Q: The target is an archaeal iron-sulfur cluster assembly accessory protein: MVLVTERAVEELKKTLKAENKEEFGIKLYISSAGCHGPSYGMAVAEKAEDGEKVITSNGIKLFLTEQIETYLDGFELDFVETEYGAGFTVYNPNETASSCDSGCSSCH

The starting minibinder is: SLKRYKAWINIDDAEDAEYLAENFKDKDEEIYQELKELAEKVKEKGKGMIPIFVTEDLLDDLIEIKDKLPNMQLPFLELGN

Folding the sequences together gives this model.
């Protein structure tokens, strides 16, 4: 199950309000992946596109395909404020730390 | 029309943060300076997190660099026009 924490929802709703889109949801997707895992993208969206399902996490609508939802099982999007900064953090249990299989060019 | 993005750069290696900054030295002076400040924060605190507003072209550059840096996260949000 994909989780967007209450802190992350609060921050996303501030962004939606600033864009005058309080009733919109967030499309969650994976940008093209490199050797070190995918980049996680979000987009403000009014409604789900064809093939996307709607899920709700802590009061925010998320739009994503079933394939992406399966890949993101156990995924967590959080917003943190720390002494070294504030921002969104992601946790995906399907990304194993330092798993370095052959199959793409090494990055330096 | 040009798409705007807000990205959050999370990085925990000072050498990686310097490498990231230097890739923008000749591309965008304002972003370069923000990334240099991030690198100093990483040196001091061991980790750094900043938000940055970028165009699609600059976001693509950031993603390309992230693919080279194992300890960098780059969640981003596409803002509407």
């Amino acid at each position: 199950m994909v989780l967007v924490t209450e802190r992350a929802v609060e921050e996303l709703k501030k962004t939606l309000k600033a864009e005058n889109k309080e009733e919109f949801g967030i499309k969650l997707y994976i940008s093209s992946a490199g050797c070190h895992g995918p980049s996680y993208g979000m987009a403000v969206a009014e409604k789900a596109e064809d093939g996307e399902k709607v899920i709700t996490s802590n009061g925010i609508k998320l739009f994503l395909t079933e394939q992406i939802e399966t890949y993101l099982d156990g995924f967590e999007l959080d917003f943190v404020e720390t002494e070294y900064g504030a921002g969104f953090t992601v946790y995906n249990p399907n990304e194993t730390a330092s798993s370095c299989d052959s199959g793409c060019s090494s990055c330096h | 029309s040009l798409k705007r993005y807000k990205a959050w750069i999370n990085i925990d290696d000072a050498e990686d943060a310097e490498y990231l900054a230097e890739n923008f030295k000749d591309k965008d002076e304002e972003i370069y300076q923000e990334l240099k400040e991030l690198a100093e924060k990483v040196k001091e605190k061991g980790k750094g997190m900043i938000p940055i507003f970028v165009t699609e072209d600059l976001l693509d550059d950031l993603i390309e660099i992230k693919d080279k840096l194992p300890n960098m996260q780059l969640p981003f949000l596409e803002l509407g026009n």

A: All structures and binding outcomes here are computed, and none is measured in an experiment.

Q: What do the binder mutations K47A and L79Q do to predicted affinity?

A: They lower it sharply. In the starting design, K47 rests against target Y84 and L79 grazes target T15. The variant has no reliable pose, so neither mutation can be singled out.

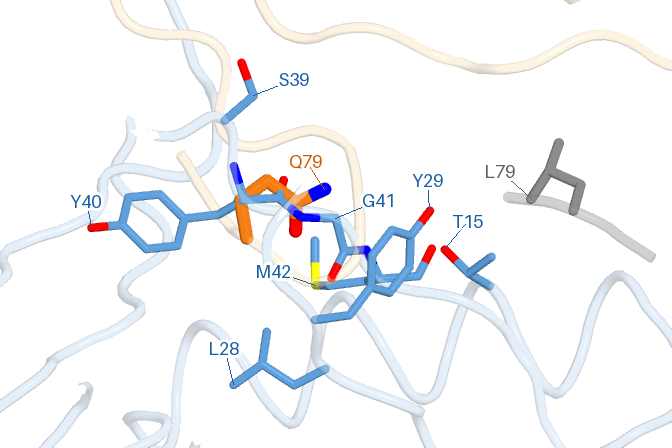
L79Q is overlaid on the earlier pose near target T15 and M42, with the old side chain gray, the new one orange and target residues blue. The close-ups each come from a single predicted structure, whose polar contacts are dashed; the text counts only contacts that most of the models share.

Q: Up, down or flat: how do L69E and E78S affect predicted binding?

A: Far down. L69 originally brushes target H36, while E78 pairs its backbone with target M42 and touches A43. No convincing complex forms. Replacing a leucine with a charge may be costly, but that is an inference.

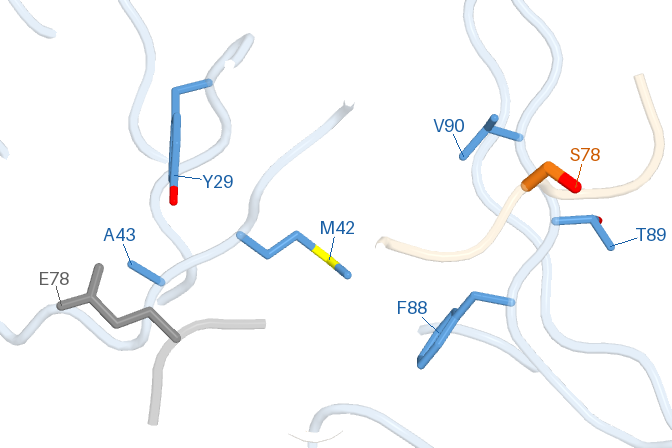
E78S is overlaid on the earlier pose beside target M42 and A43.

Q: Is the variant with R4M, K66E, D67N and L77R a predicted improvement?

A: No, a long step backward, with no dependable pose. Before mutation, R4 grazes target E19, K66 hydrogen-bonds to the target's G37 backbone, and D67 touches its G34. L77 lies against target T15, M42 and A43, a largely nonpolar patch that probably suits arginine poorly.

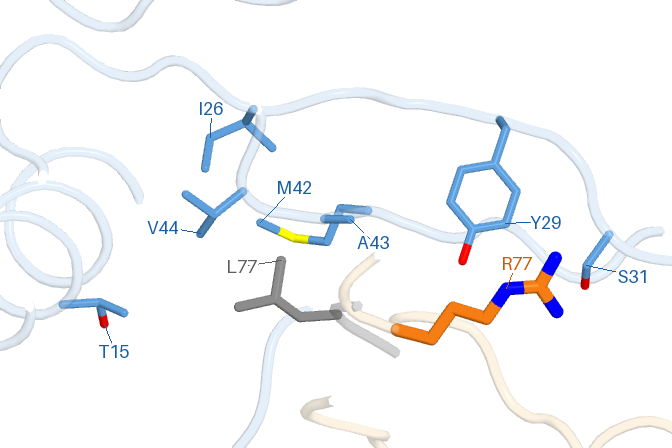
L77R is shown with target T15, M42 and A43.

Q: Would you expect P70S and E78F to loosen the binder's hold?

A: Yes, the predicted hold is much looser. P70 normally sits against target H36, and E78 beside target A43. Serine may relax the loop and phenylalanine may crowd the strand, but the pose is too uncertain to tell.

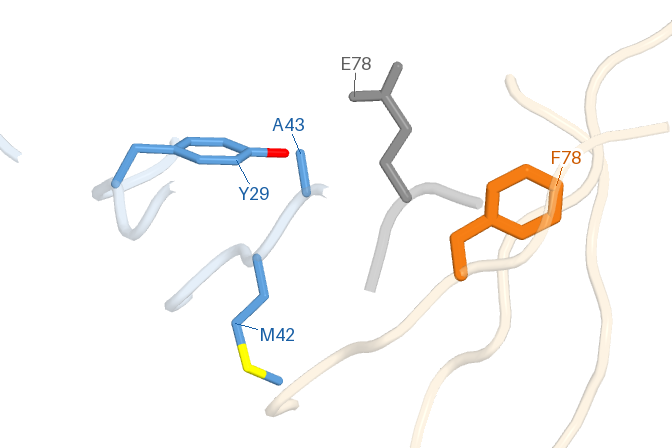
E78F is overlaid on the earlier pose near target Y29, M42 and A43.

Q: Do D16E, K47R and F53E undermine the best design so far?

A: No, predicted binding keeps pace. Arginine leans on target Y84 as lysine does, and binder positions 16 and 53 make no lasting target contact. Contacts with target G34 and V90 disappear at little apparent cost. The starting design remains the base.

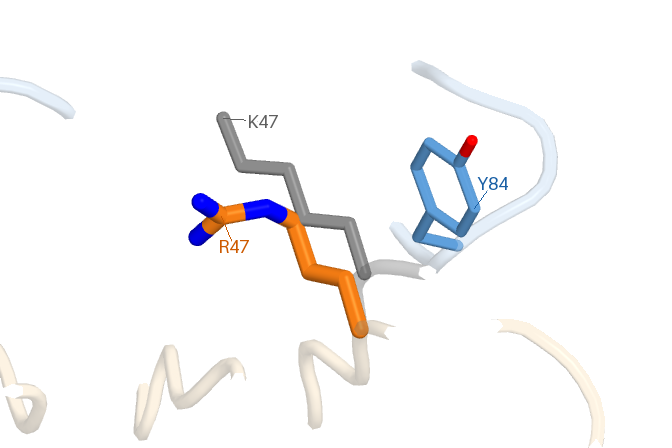
K47R is shown beside target Y84.

Q: Does binding get worse or better with F76Y, E78W and L79H?

A: Much worse, in the prediction. Y76 keeps most of phenylalanine's packing and hydrogen-bonds to target S31, W78 extends the backbone pairing to target V44, and H79 hydrogen-bonds to target E19. These added contacts do not explain the drop.

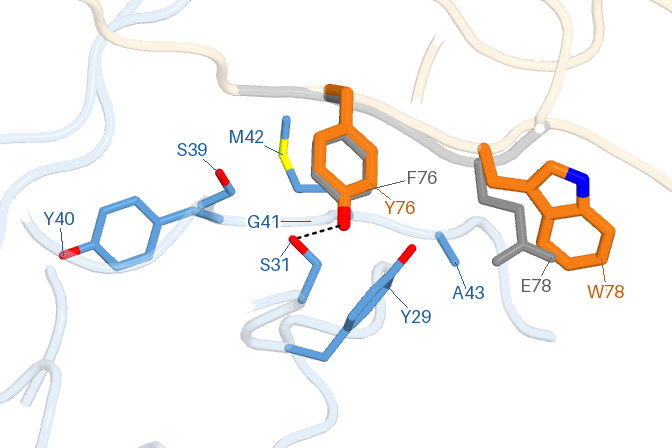
F76Y and E78W are shown with target Y29, S31, M42 and A43.

Q: What do K45L and Q73W do to affinity?

A: Predicted affinity falls steeply, and the binder finds no clear placement. K45 originally skims target E83 and Y84, and Q73 hydrogen-bonds to the target's V90 backbone. Both sites may dislike a greasier side chain.

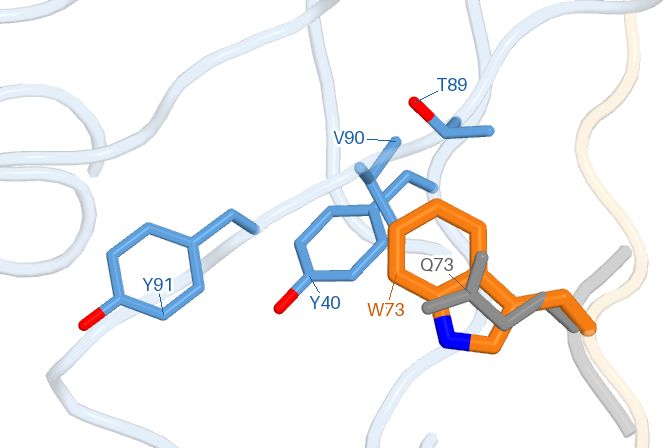
Q73W is overlaid on the earlier pose near target Y40 and V90.

Q: Up, down or flat for R4L, I63L, K66A and L77F?

A: Down, by prediction. F77 reaches further than leucine, adding target I26 and V44, and L63 settles against target S31. However, A66 cannot hydrogen-bond to target G37, L4 leaves target E19, and binder P70 loses target H36. The losses seem to outweigh the extra packing.

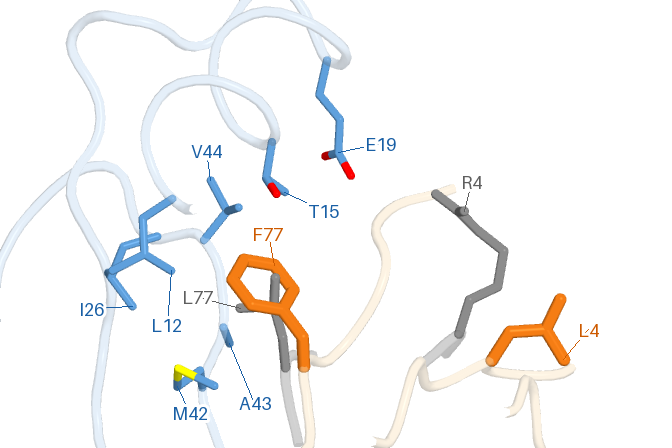
L77F and R4L are shown with target T15, E19, I26 and V44.

Q: Do K47R, P75V and E78G improve on the best design so far?

A: Yes, they are a predicted improvement and carry forward. R47 stays on target Y84. V75 keeps target F88 and adds Y40, while G78 extends its backbone pairing from target M42 to V44. Binder L74 also pairs with target Y40, though the bond to target V90 goes. Valine suits a strand better than proline, so improved strand pairing is plausible, but the credit is shared.

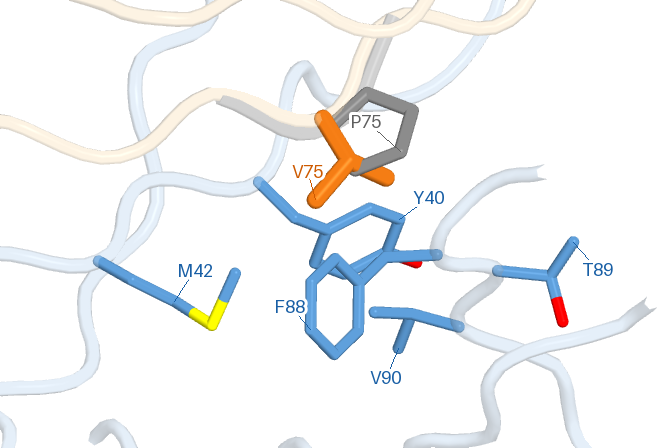
P75V is shown with target Y40 and F88.

Q: Would you expect L74Y and F76V to loosen the hold?

A: No, the modelled hold tightens, and both are kept. Y74 retains leucine's contact with target S39, lies against S31 and hydrogen-bonds to S31 and S32. V76 gives up phenylalanine's packing, including on target S31, but keeps the backbone bonds to target Y40 and M42. The smaller residue may make room for a ring whose hydroxyl suits these serines.

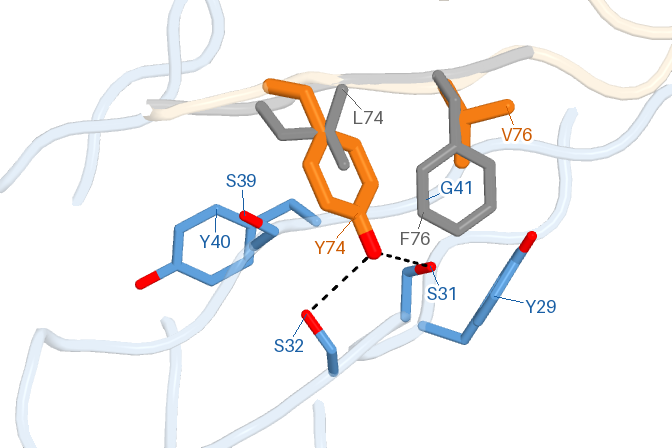
F76V and L74Y are shown with target Y29, S31, S32 and S39.

Q: Do R4M, R47F, V75E and L77P undermine that design?

A: Yes, predicted binding suffers badly, and the binder docks differently. M4 trades arginine's salt bridge with target E19 for contacts with G41, M42 and F88. F47 leaves target Y84, E75 leaves target F88, and P77 merely brushes target A86. Proline lacks a backbone hydrogen donor and probably disrupts the strand.

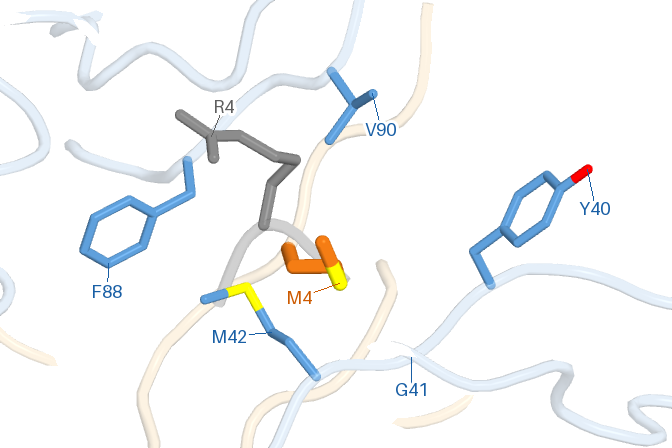
R4M is shown near target G41, M42 and F88, with the old binder overlaid on the new pose.

Q: Is binding worse or better with K45I, R47Q, G78W and L79I?

A: Far worse, as computed. I45 loses most of lysine's contact with target Y84, while Q47 and I79 preserve their predecessors' contacts. W78 keeps the backbone pairing and adds target A43. The contacts explain little, though every variant with an aromatic residue at 78 has fared poorly.

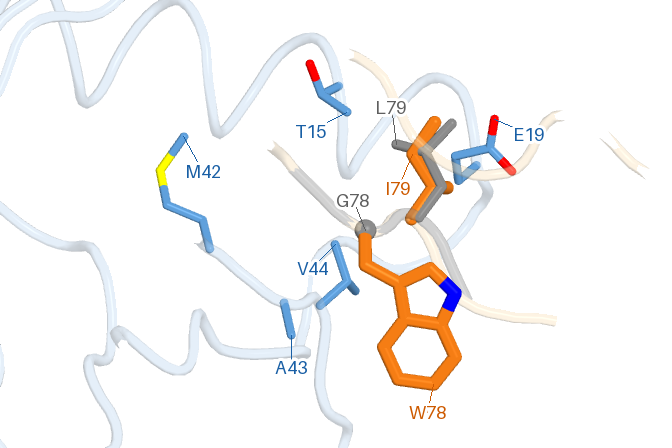
G78W and L79I are shown with target E19, M42, A43 and V44.

Q: What do R47K and Y74L do to affinity?

A: They lower predicted affinity greatly. K47 still rests on target Y84, but L74 loses tyrosine's hydrogen bonds to target S31 and S32. New bonds from binder K66 and D67 do not compensate. Since lysine and arginine make the same contact, losing tyrosine is the likelier cause.

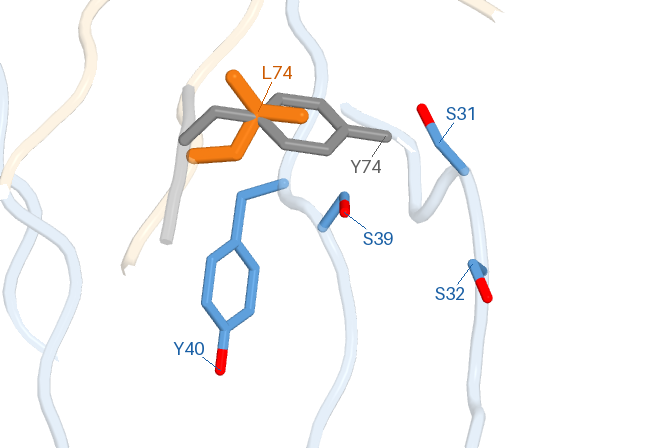
Y74L is shown with target S31, S32 and S39.

Q: Up, down or flat for D16E, K41R, K45H and G78S?

A: Up in the prediction, making this the best design so far. H45 covers target E83 as well as Y84, and S78 keeps glycine's backbone bonds while touching target A43. R41 eases off target Y84, and E16 stays out of contact. No mutation is isolated, but the result suggests serine at 78 is not in itself what hurts the earlier L69E and E78S variant.

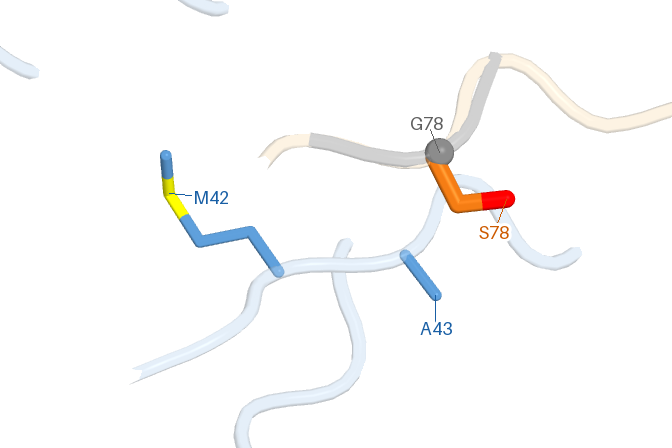
G78S is shown beside target M42 and A43.

Q: Are R41I, Y74L, V76F and S78E an improvement?

A: No, a large predicted step backward. I41 gains packing on target Y84, and F76 regains target Y29 and S31. But L74 loses the bonds to target S31 and S32, E78 exchanges pairing with target V44 for a bond to Y29, and binder R4's salt bridge breaks. Broad packing at 76 apparently cannot make up for these losses.

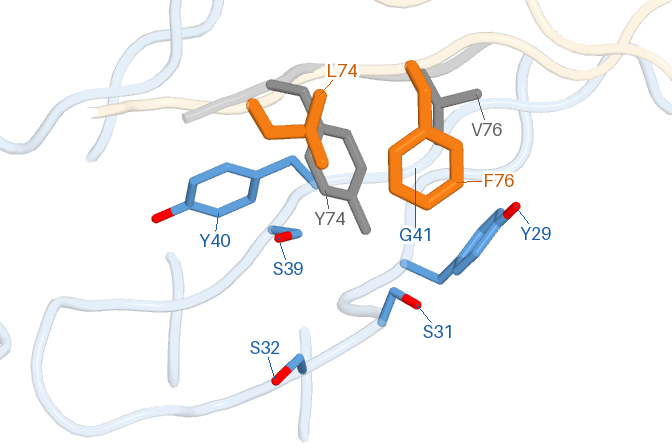
V76F and Y74L are shown with target Y29, S31, S32 and S39.

Q: Would you expect K66T and L79V to loosen the hold?

A: Yes, the predicted hold weakens greatly. T66 loses lysine's bond to target G37 and its packing on S39. V79 loses the backbone bond to target K21 and only skims E19, and binder R4's salt bridge goes too. Despite new backbone bonds elsewhere, both side chains seem too short.

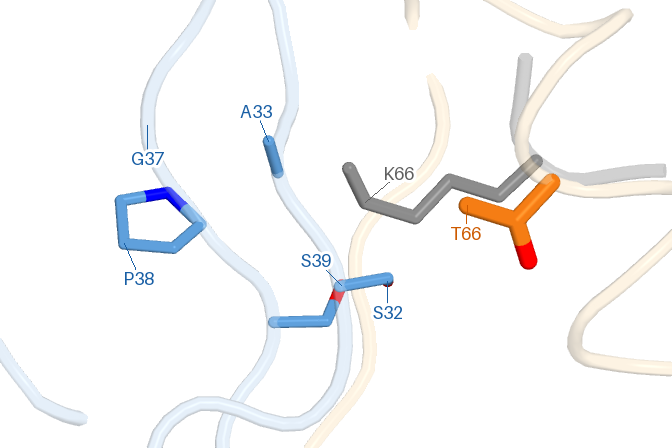
K66T is shown with target S32, G37 and S39.

Q: Do R4Y and V76L undermine the best design so far?

A: Yes, predicted binding drops a long way. Y4 makes no stable contact, forfeiting the salt bridge to target E19. L76 keeps its backbone bonds and reaches target S31, while binder Y74 loses its bond to target S32. Leucine may crowd the tyrosine, though the lost charge could matter as much.

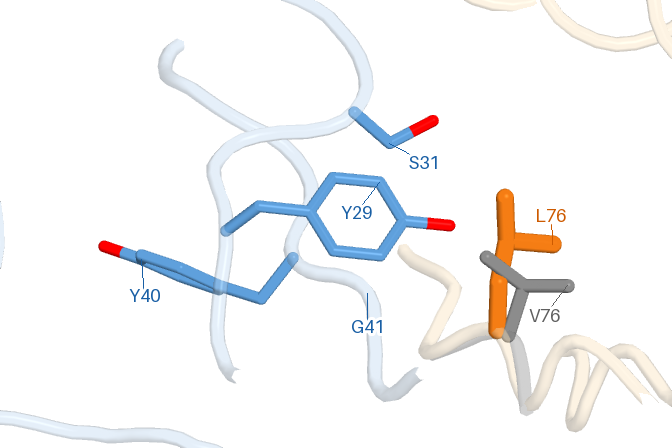
V76L is shown with target Y29, S31 and Y40.

Q: Which design is best overall?

A: The one carrying D16E, K41R, K45H, K47R, L74Y, P75V, F76V and E78S, which is predicted to bind far better than the start: SLKRYKAWINIDDAEEAEYLAENFKDKDEEIYQELKELAERVKEHGRGMIPIFVTEDLLDDLIEIKDKLPNMQYVVLSLGN

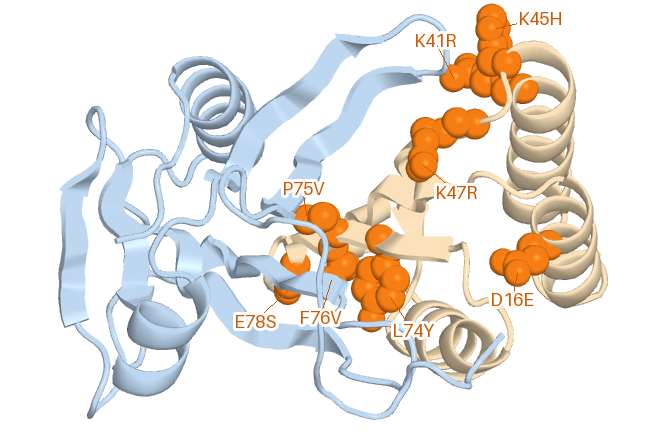
The final complex shows the target in pale blue and the binder in pale orange, with changed side chains as orange spheres.

Q: What does this target want from a binder?

A: The predictions favor a binder strand that pairs its backbone with target Y40, M42 and V44. Along it, they favor tyrosine at 74 for target S31 and S32, valine at 75 against target F88, a compact valine at 76, leucine at 77 on target T15 and M42, and a small residue at 78.

Around that strand, long basic side chains are favored: binder R4 for target E19, and K66 for target G37 and S39. Binder L79 also rests on target E19, and P70 on target H36. Binder W8 and M49 supply nonpolar packing along target G85 to F88, though neither is varied, while H45 and R47 flank target Y84.

The predictions argue against charge or proline at 77, acid at 75, aromatics at 78, shortening 66 or 79, and enlarging 76 beside Y74. These lessons are inferred from combined mutations, and added contacts alone often fail to improve predicted binding.